# Designing an antibody Fv against hydroxyisourate hydrolase

The target is hydroxyisourate hydrolase from Hyphomicrobiales: MPGISIHAVDIGRGAAAKGLRVRVDRIGDETSTFVADGLVGANGLVNAAALGGVMPSGVYEATFYIGEYLAAGGTTPTFLDIVPFRFAINDPESHCHLPFKFTPYGFSCFRGAE

The starting Fv: VH: QVQLVQSGAEVKKPGSSVKVSCKASGGSINESLVSWVRQAPGQGLEWMGWILQLLGKQNYAQKFQGRVIITADESSNTAYMELNSLKSEDTAVYYCAKADSWKRRKIGEPPDDVLSIWGQGTMVTVSS VL: DIVLTQTPLSLPVSLGDQASISCRSSQSSLYSSGFTSLHWYLQKPGQSPKLLIYKISNRFSGVPDRFSGSGSGTDFTLKISRVEAEDLGVYFCSQTGFQLKYTFGAGTKLELK

Co-folded model of the target and the binder:
């Protein structure tokens, strides 16, 4: 079950961050390579089939579009707008799970358990 | 500068398959999307799919899912598009195209999806 | 999937006229940073398409300044301030959606009256 999964929770609302846009790129020396993008679904997971499957070893970056999510929900963003989270994949055959939890003023993201 | 050179015109019978090649020079096809776009006579542009060879991933337009196979060979710097079960409606010019992957990106800027480099096109005629 | 609607499909002009081509997207792409994937291509008779304008308003290298792009939300416009003979051909808008799925408009043929 290789691949990347991302679970996003809006702590300020106590709910899955349905509609949050997330993109994943692979970071090279001078370029970035698209991996996947999607919106967070009602179950809190990013809906992107391209996150599945073996990921070559390397540096990756998840980008969370918090500002547009807040604005769509009627909250004017004043602090967080776009949050990049850069991480490494060193074992392409294992699964990489990223819990992402945020408020308008802070976030946490880390390598989670399955 | 990157250039894309495609294989020559083909005439095919209904029910057969065609495989069009797209050889790059002046840059690698490995780290950017290589897209295939077709244009029937007198018609507009129709995206068929792409390959991102670095990650071993393809994406196909729903219309062509199950009939199109897009591959690439890094050693020859060549992408291929194979279309199976040909019909007369598949008569078209087939283009390969790719983005220029050298552009600097700001945080949050989407990946470069602009088709800035196009092959010369390959006419495929499916005789009825 | 995104649907792009171009108007008009045919635009007869005289040389020196101003021309305006519309592209409407079925889906709004609202980003806090304003990023979009709306591009314009020109295909001259017998040639491959060529990139003209990228990301709404940016002219590609070598494109004359008589070409301009504008728009936001779902409504986008390409303008040619003074049409020249070399500008004749078919103009396509394009947009990519999630998973980089490409969509093209049907095209607008710019032709002499």
């Amino acid at each position: 079950m290789p691949g990347i999964s991302i679970h996003a929770v809006d702590i300020g609302r106590g709910a899955a961050a349905k509609g949050l846009r997330v993109r994943v790129d692979r970071i090279g020396d001078e370029t970035s390579t698209f991996v996947a993008d999607g919106l967070v679904g009602a179950n809190g997971l990013v809906n992107a089939a391209a996150l599945g499957g073996v990921m070559p070893s390397g540096v990756y970056e998840a980008t969370f579009y918090i500002g547009e999510y807040l604005a769509a929900g009627g909250t004017t963003p004043t602090f967080l707008d776009i949050v990049p989270f850069r991480f490494a994949i060193n074992d392409p055959e294992s699964h990489c799970h990223l819990p992402f939890k945020f408020t308008p003023y802070g976030f946490s993201c880390f390598r989670g358990a399955e | 500068q990157v250039q894309l050179v495609q294989s020559g015109a083909e005439v095919k019978k209904p029910g057969s398959s065609v495989k069009v090649s797209c050889k790059a020079s002046g840059g690698s096809i490995n780290e950017s999307l290589v897209s295939w776009v077709r244009q029937a006579p007198g018609q507009g542009l129709e995206w068929m799919g792409w390959i991102l060879q670095l990650l071993g991933k393809q994406n196909y337009a729903q219309k062509f899912q199950g009939r199109v196979i897009i591959t690439a060979d890094e050693s020859s710097n060549t992408a291929y598009m194979e279309l199976n079960s040909l019909k007369s409606e598949d008569t078209a010019v087939y283009y390969c195209a790719k983005a220029d992957s050298w552009k600097r990106r700001k945080i949050g800027e989407p990946p470069d999806d602009v088709l800035s480099i196009w092959g010369q096109g390959t006419m495929v005629t499916v005789s009825s | 999937d995104i649907v792009l609607t171009q108007t008009p499909l045919s635009l007869p002009v005289s040389l020196g006229d101003q021309a305006s081509i519309s592209c409407r997207s079925s889906q709004s792409s609202l980003y806090s940073s304003g990023f979009t994937s709306l591009h314009w291509y020109l295909q001259k008779p017998g040639q491959s398409p060529k990139l003209l304008i990228y990301k709404i308003s940016n002219r590609f290298s070598g494109v004359p300044d008589r070409f301009s792009g504008s728009g936001s939300g779902t409504d986008f416009t390409l303008k040619i301030s003074r049409v020249e003979a070399e500008d004749l051909g078919v103009y396509f808008c394009s947009q990519t959606g999630f998973q980089l799925k490409y969509t093209f408009g049907a095209g607008t043929k710019l032709e002499l009256k």

Every structure and outcome here is a computed prediction, with no laboratory measurement behind it. Binder residues are prefixed H: (heavy) or L: (light) and numbered sequentially along each chain; target residues have no prefix.

## The CDR-H3 and CDR-L3 loops

Would H:G108S/L:F98L hurt how the starting design, our first incumbent, sticks to the target?

Result: Yes, it is predicted to hurt. In CDR-H3, H:G108 hydrogen-bonds through its backbone to R23 and Y65. Serine holds neither, and the neighbouring H:E109 loses its backbone bond to R23. In CDR-L3, leucine still covers D37, G38 and L39 but misses R21, which the phenylalanine ring reached. Either mutation could be responsible.

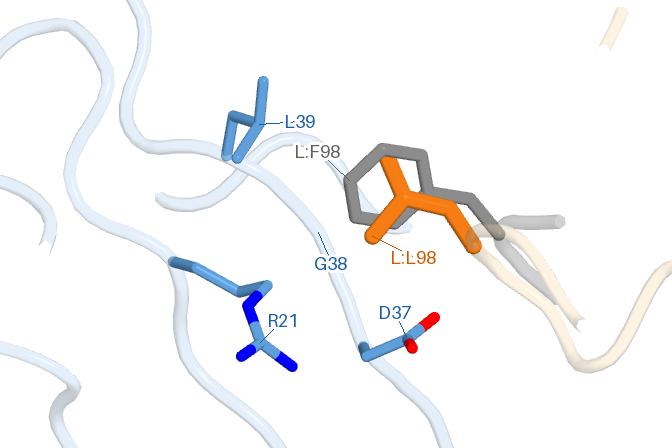
L:F98L beside R21, D37, G38 and L39, with the old side chain gray, the new one orange and target residues blue. Throughout, dashed lines are the polar contacts of just the one model drawn; only those that persist from model to model count as bonds in the text.

How does H:G108W/L:L100W change binding?

Result: It sharply erodes predicted binding. The incumbent uses the H:G108 backbone for hydrogen bonds and rests L:L100 against F34. With tryptophan at both sites, no reliable pose emerges. Crowding is plausible, but cannot be confirmed.

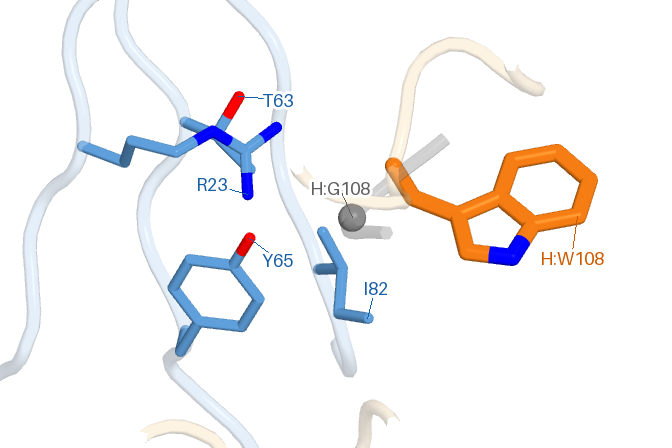
H:G108W with R23, T63, Y65 and I82.

## CDR-H1 beside T33

Consider H:E31D. Does it raise, lower or preserve binding?

Result: It preserves predicted binding, and the incumbent stays. H:E31 only grazes T33, and the shorter aspartate makes no lasting contact, so there seems little to lose.

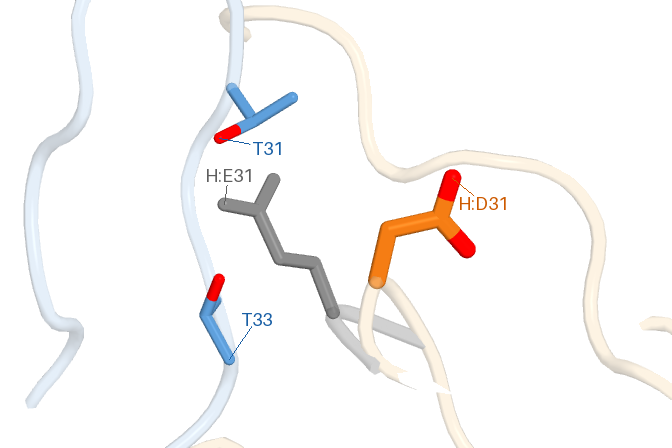
H:E31D near T31 and T33.

Would H:E31R/L:G97Y weaken the binder's hold?

Result: Yes, the model expects it to. The original residues merely brush T33 and D37, respectively. One mutation reverses a charge and both add bulk, but the resulting pose is too uncertain to show what interferes.

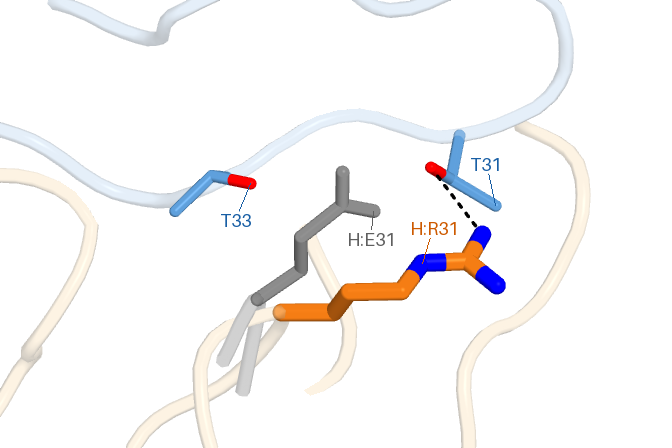
H:E31R near T31 and T33.

## CDR-H2, CDR-H3 and their neighbours

What does H:L55F/L:S33K do to binding?

Result: It boosts predicted binding, and this design becomes the incumbent. In CDR-H2, H:L55 lies against V35 and P56. Phenylalanine keeps these and also reaches R26, M55 and Y60, suggesting that a flat ring suits this largely nonpolar patch. In CDR-L1, lysine trades a faint contact with I82 for one with D81. H:R104 also gains a salt bridge to E61, so the ring cannot take sole credit.

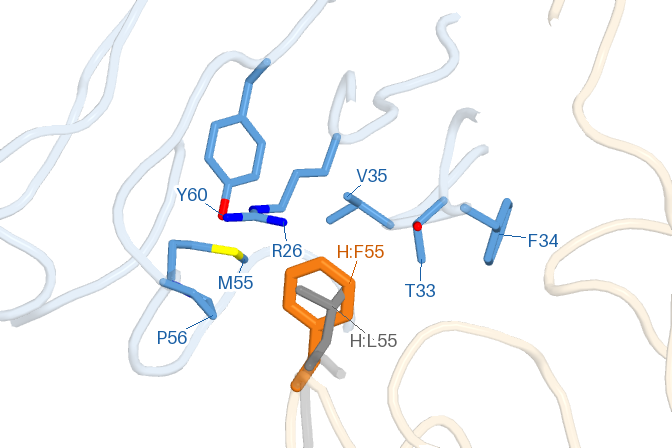
H:L55F among R26, V35, M55, P56 and Y60.

Take H:R104P/L:L30Y. Does binding rise, fall or hold?

Result: It holds about level in the prediction, so the incumbent remains. Proline gives up the arginine's packing on I27 and S32 and its salt bridge to E61, but also removes a positive charge near R86. Tyrosine settles against R21, which leucine only skimmed, while L:Q99 loses hydrogen bonds to D37. Gains and losses may cancel.

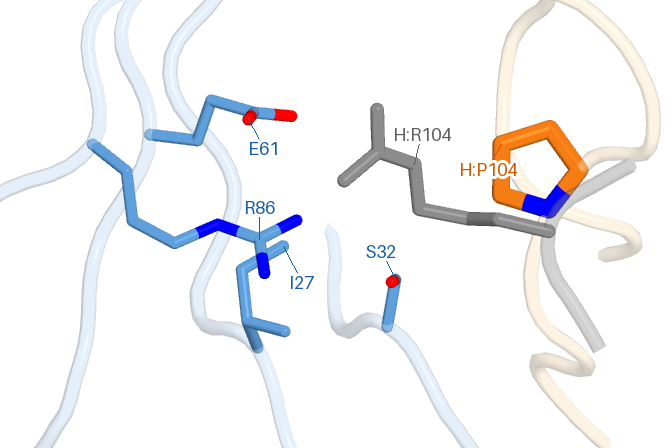
H:R104P with I27, S32, E61 and R86.

Would H:D100H hurt binding?

Result: No, it should help according to the model, and it joins the incumbent. Neither residue at this CDR-H3 position keeps contact with the target, though H:L52 moves from T33 to F34. The contacts do not explain the gain; an indirect effect on loop shape is one possibility.

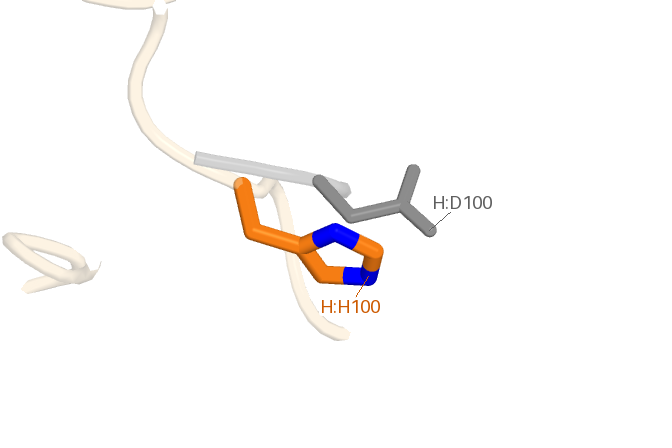
H:D100H, with no target residue close enough to be drawn.

Briefly, how does H:K57P/H:P111W affect binding?

Result: Predicted binding drops steeply. H:K57 donates hydrogen bonds to the backbone of A50 and G52, whereas proline has no donor and only leans on A50. Tryptophan keeps H:P111's contact with R23 but exchanges F34 for D25 and S32, and the H:E109 bond to R23 disappears. Replacing a rigid proline may reshape CDR-H3, though neither mutation is tested alone.

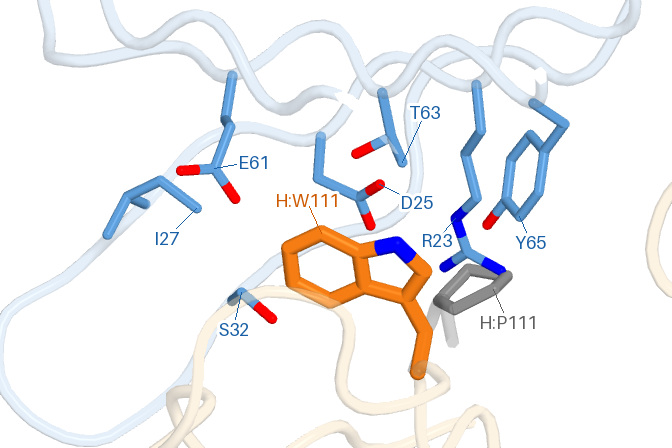
H:P111W with R23, D25 and S32, the old binder laid onto the new pose.

Consider H:W102F/H:G108R. Is binding raised, lowered or preserved?

Result: Lowered, the model predicts. Phenylalanine loses the tryptophan's slight touch on E30 and T31. Arginine forms a salt bridge with D81, but the glycine's backbone bond to Y65 is gone. The pose shifts, parting H:I107 from P84 and H:E109 from R23. The new charge pair apparently cannot repay these losses.

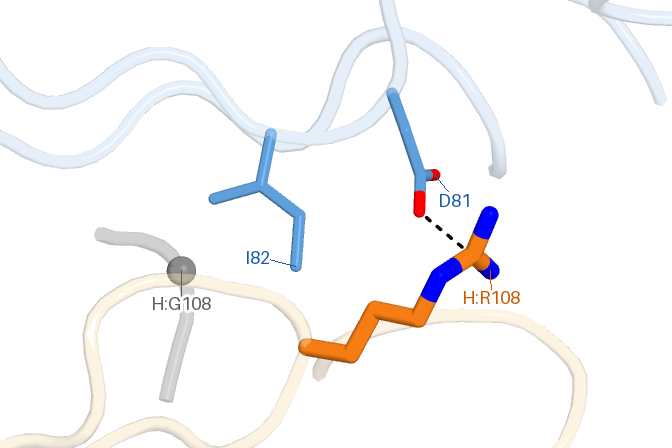
H:G108R with D81 and I82, the old binder laid onto the new pose.

Would H:F55Y/H:S101D loosen the binder's grip?

Result: Yes, a weaker grip is predicted. Tyrosine keeps most of the ring's packing and hydrogen-bonds to Y60, while aspartate sits against T31 as serine did. However, the binder shifts, breaking the bonds from H:K57 to G52, H:G108 to Y65 and H:E109 to R23. Those losses probably outweigh the new bond, whichever mutation causes them.

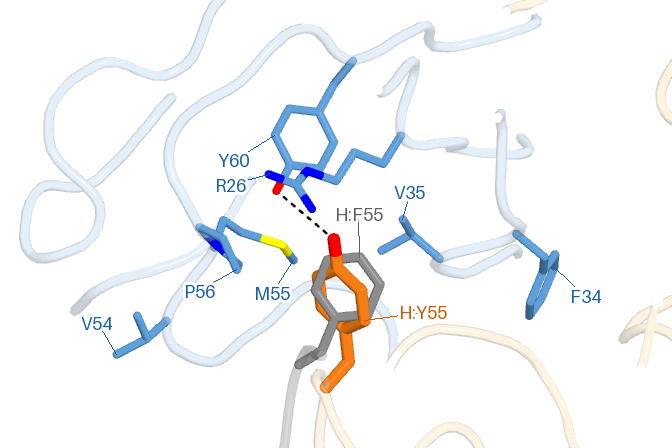
H:F55Y among R26, V35, M55, P56 and Y60.

How, in short, does H:S101M/H:G108S alter binding?

Result: It erodes predicted binding severely. Methionine simply retains the contact with T31. Serine at H:108 barely reaches I82 and loses the Y65 bond, and H:E109 again releases R23. Glycine may permit a backbone shape that other residues disfavor, although every replacement so far has come with a second mutation.

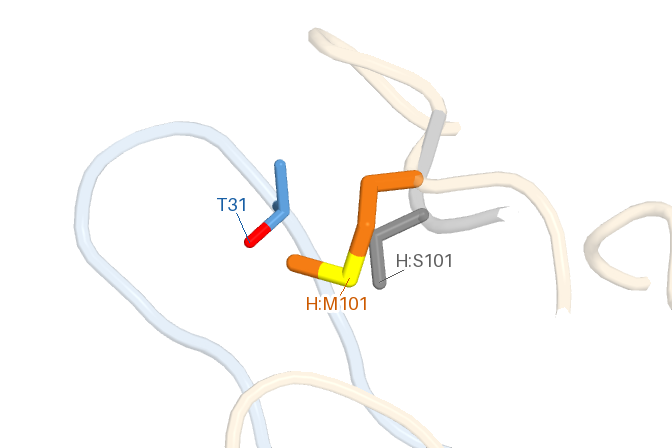
H:S101M beside T31.

## Around R21, R26 and T31

Take H:L54I/L:L30V. Does it strengthen, weaken or preserve binding?

Result: It strengthens predicted binding, giving a new incumbent. In CDR-H2, isoleucine packs against R26, where leucine lay on P56. In CDR-L1, L:L30 only grazed E68; with valine, the backbone bonds to R21, and nearby L:S32 packs against and hydrogen-bonds to E68. These beta-branched residues may seat their loops better, but their contributions cannot be separated.

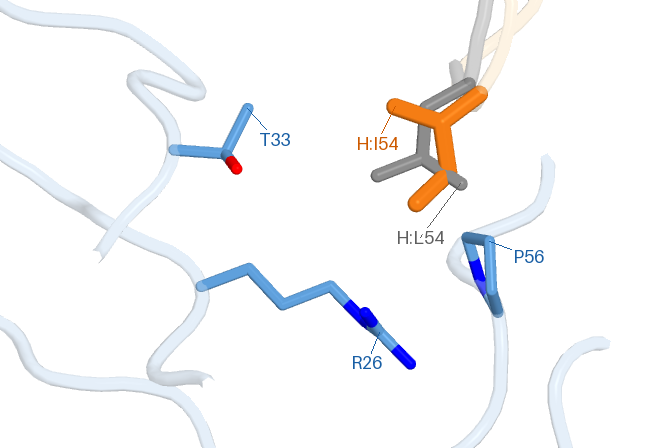
H:L54I with R26, T33 and P56.

Would H:E31D/H:K103R hurt binding?

Result: Yes, it is predicted to hurt a great deal. Aspartate stays marginal beside T33. Where lysine skimmed E30 and T31, arginine packs on I27 and T31 and bonds to the backbone of G28, D29 and E30. Yet it also brings positive charge near R86, while H:I54 leaves R26 and H:S101 leaves T31. Since H:E31D alone was neutral on the starting design, the arginine is the likelier cause.

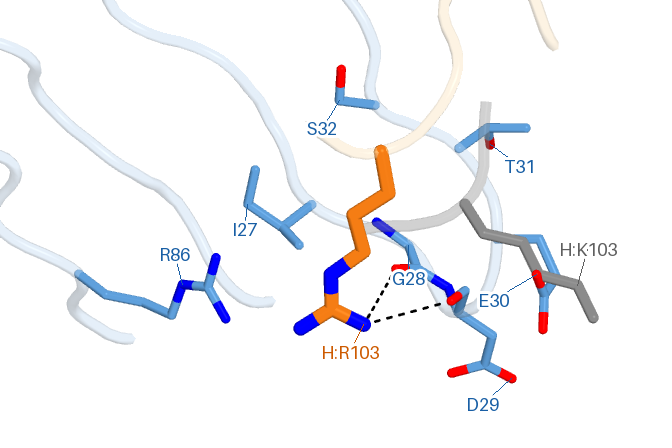
H:K103R with I27, G28, D29, E30, T31 and R86, the old binder laid onto the new pose.

What does H:F55W do to binding?

Result: It greatly reduces predicted binding. Tryptophan keeps R26 and T33 but loses V35, M55 and P56. Nearby, H:L52 comes away from F34 and H:I54 from R26. This single mutation suggests that the larger ring does not fit the patch that phenylalanine occupies.

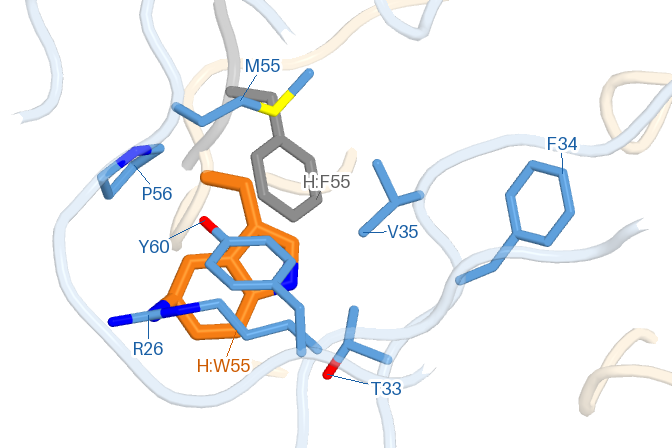
H:F55W with R26, T33, V35, M55 and P56.

Consider H:K103R/L:L100M. Does binding go up, go down or stay put?

Result: It goes down in the prediction, and the incumbent stands. Arginine now packs on E30, and methionine covers F34 as leucine did, but L:V30 loses its backbone bond to R21. Both designs with H:K103R fare worse, casting suspicion on it without isolating it.

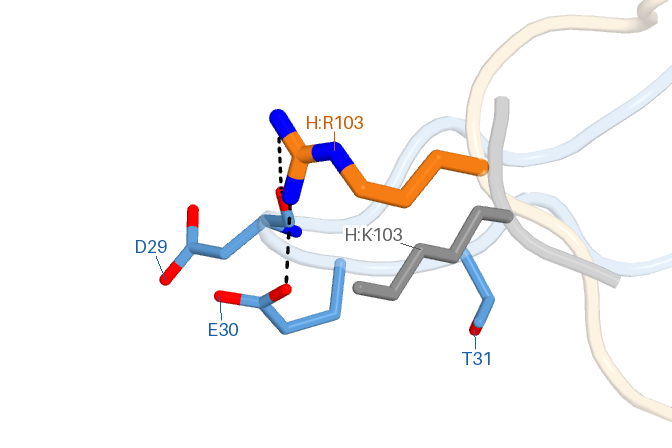
H:K103R near D29, E30 and T31.

## What the target wants from a binder

The best design carries H:L54I/H:L55F/H:D100H/L:L30V/L:S33K. Its interface is modelled with confidence, and it is predicted to bind far better than the start.

Its sequence: VH: QVQLVQSGAEVKKPGSSVKVSCKASGGSINESLVSWVRQAPGQGLEWMGWILQIFGKQNYAQKFQGRVIITADESSNTAYMELNSLKSEDTAVYYCAKAHSWKRRKIGEPPDDVLSIWGQGTMVTVSS VL: DIVLTQTPLSLPVSLGDQASISCRSSQSSVYSKGFTSLHWYLQKPGQSPKLLIYKISNRFSGVPDRFSGSGSGTDFTLKISRVEAEDLGVYFCSQTGFQLKYTFGAGTKLELK

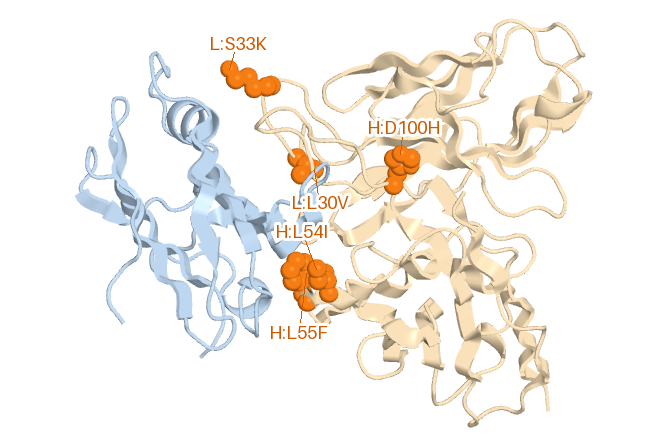
The whole final complex, target pale blue and binder pale orange, with side chains that differ from the start as orange spheres.

The predictions favor nonpolar side chains of moderate size along the target's strands. Phenylalanine at H:55 covers R26, T33, V35, M55 and P56, with isoleucine at H:54 beside it. H:L52, H:P111 and L:L100 meet F34, H:I107 rests on I82 and P84, and the aromatic L:Y31 and L:F98 lie against R21.

They also favor keeping the CDR-H3 backbone bonded to Y65 and R23, with glycine at H:108 and a small serine at H:101. Histidine is preferred to aspartate at H:100, for reasons the contacts leave open. Polar contacts complete the interface: H:K57 with the backbone of A50 and G52, L:Q99 with D37, L:S32 with E68, the L:V30 backbone with R21, and L:K33 in a salt bridge with D81.

The clearest thing to avoid is tryptophan at H:55. Paired mutations also argue, less directly, against replacing H:G108, H:P111 or H:K57, and against arginine at H:103. In these predictions, a new salt bridge or hydrogen bond is a poor trade when existing contacts come loose.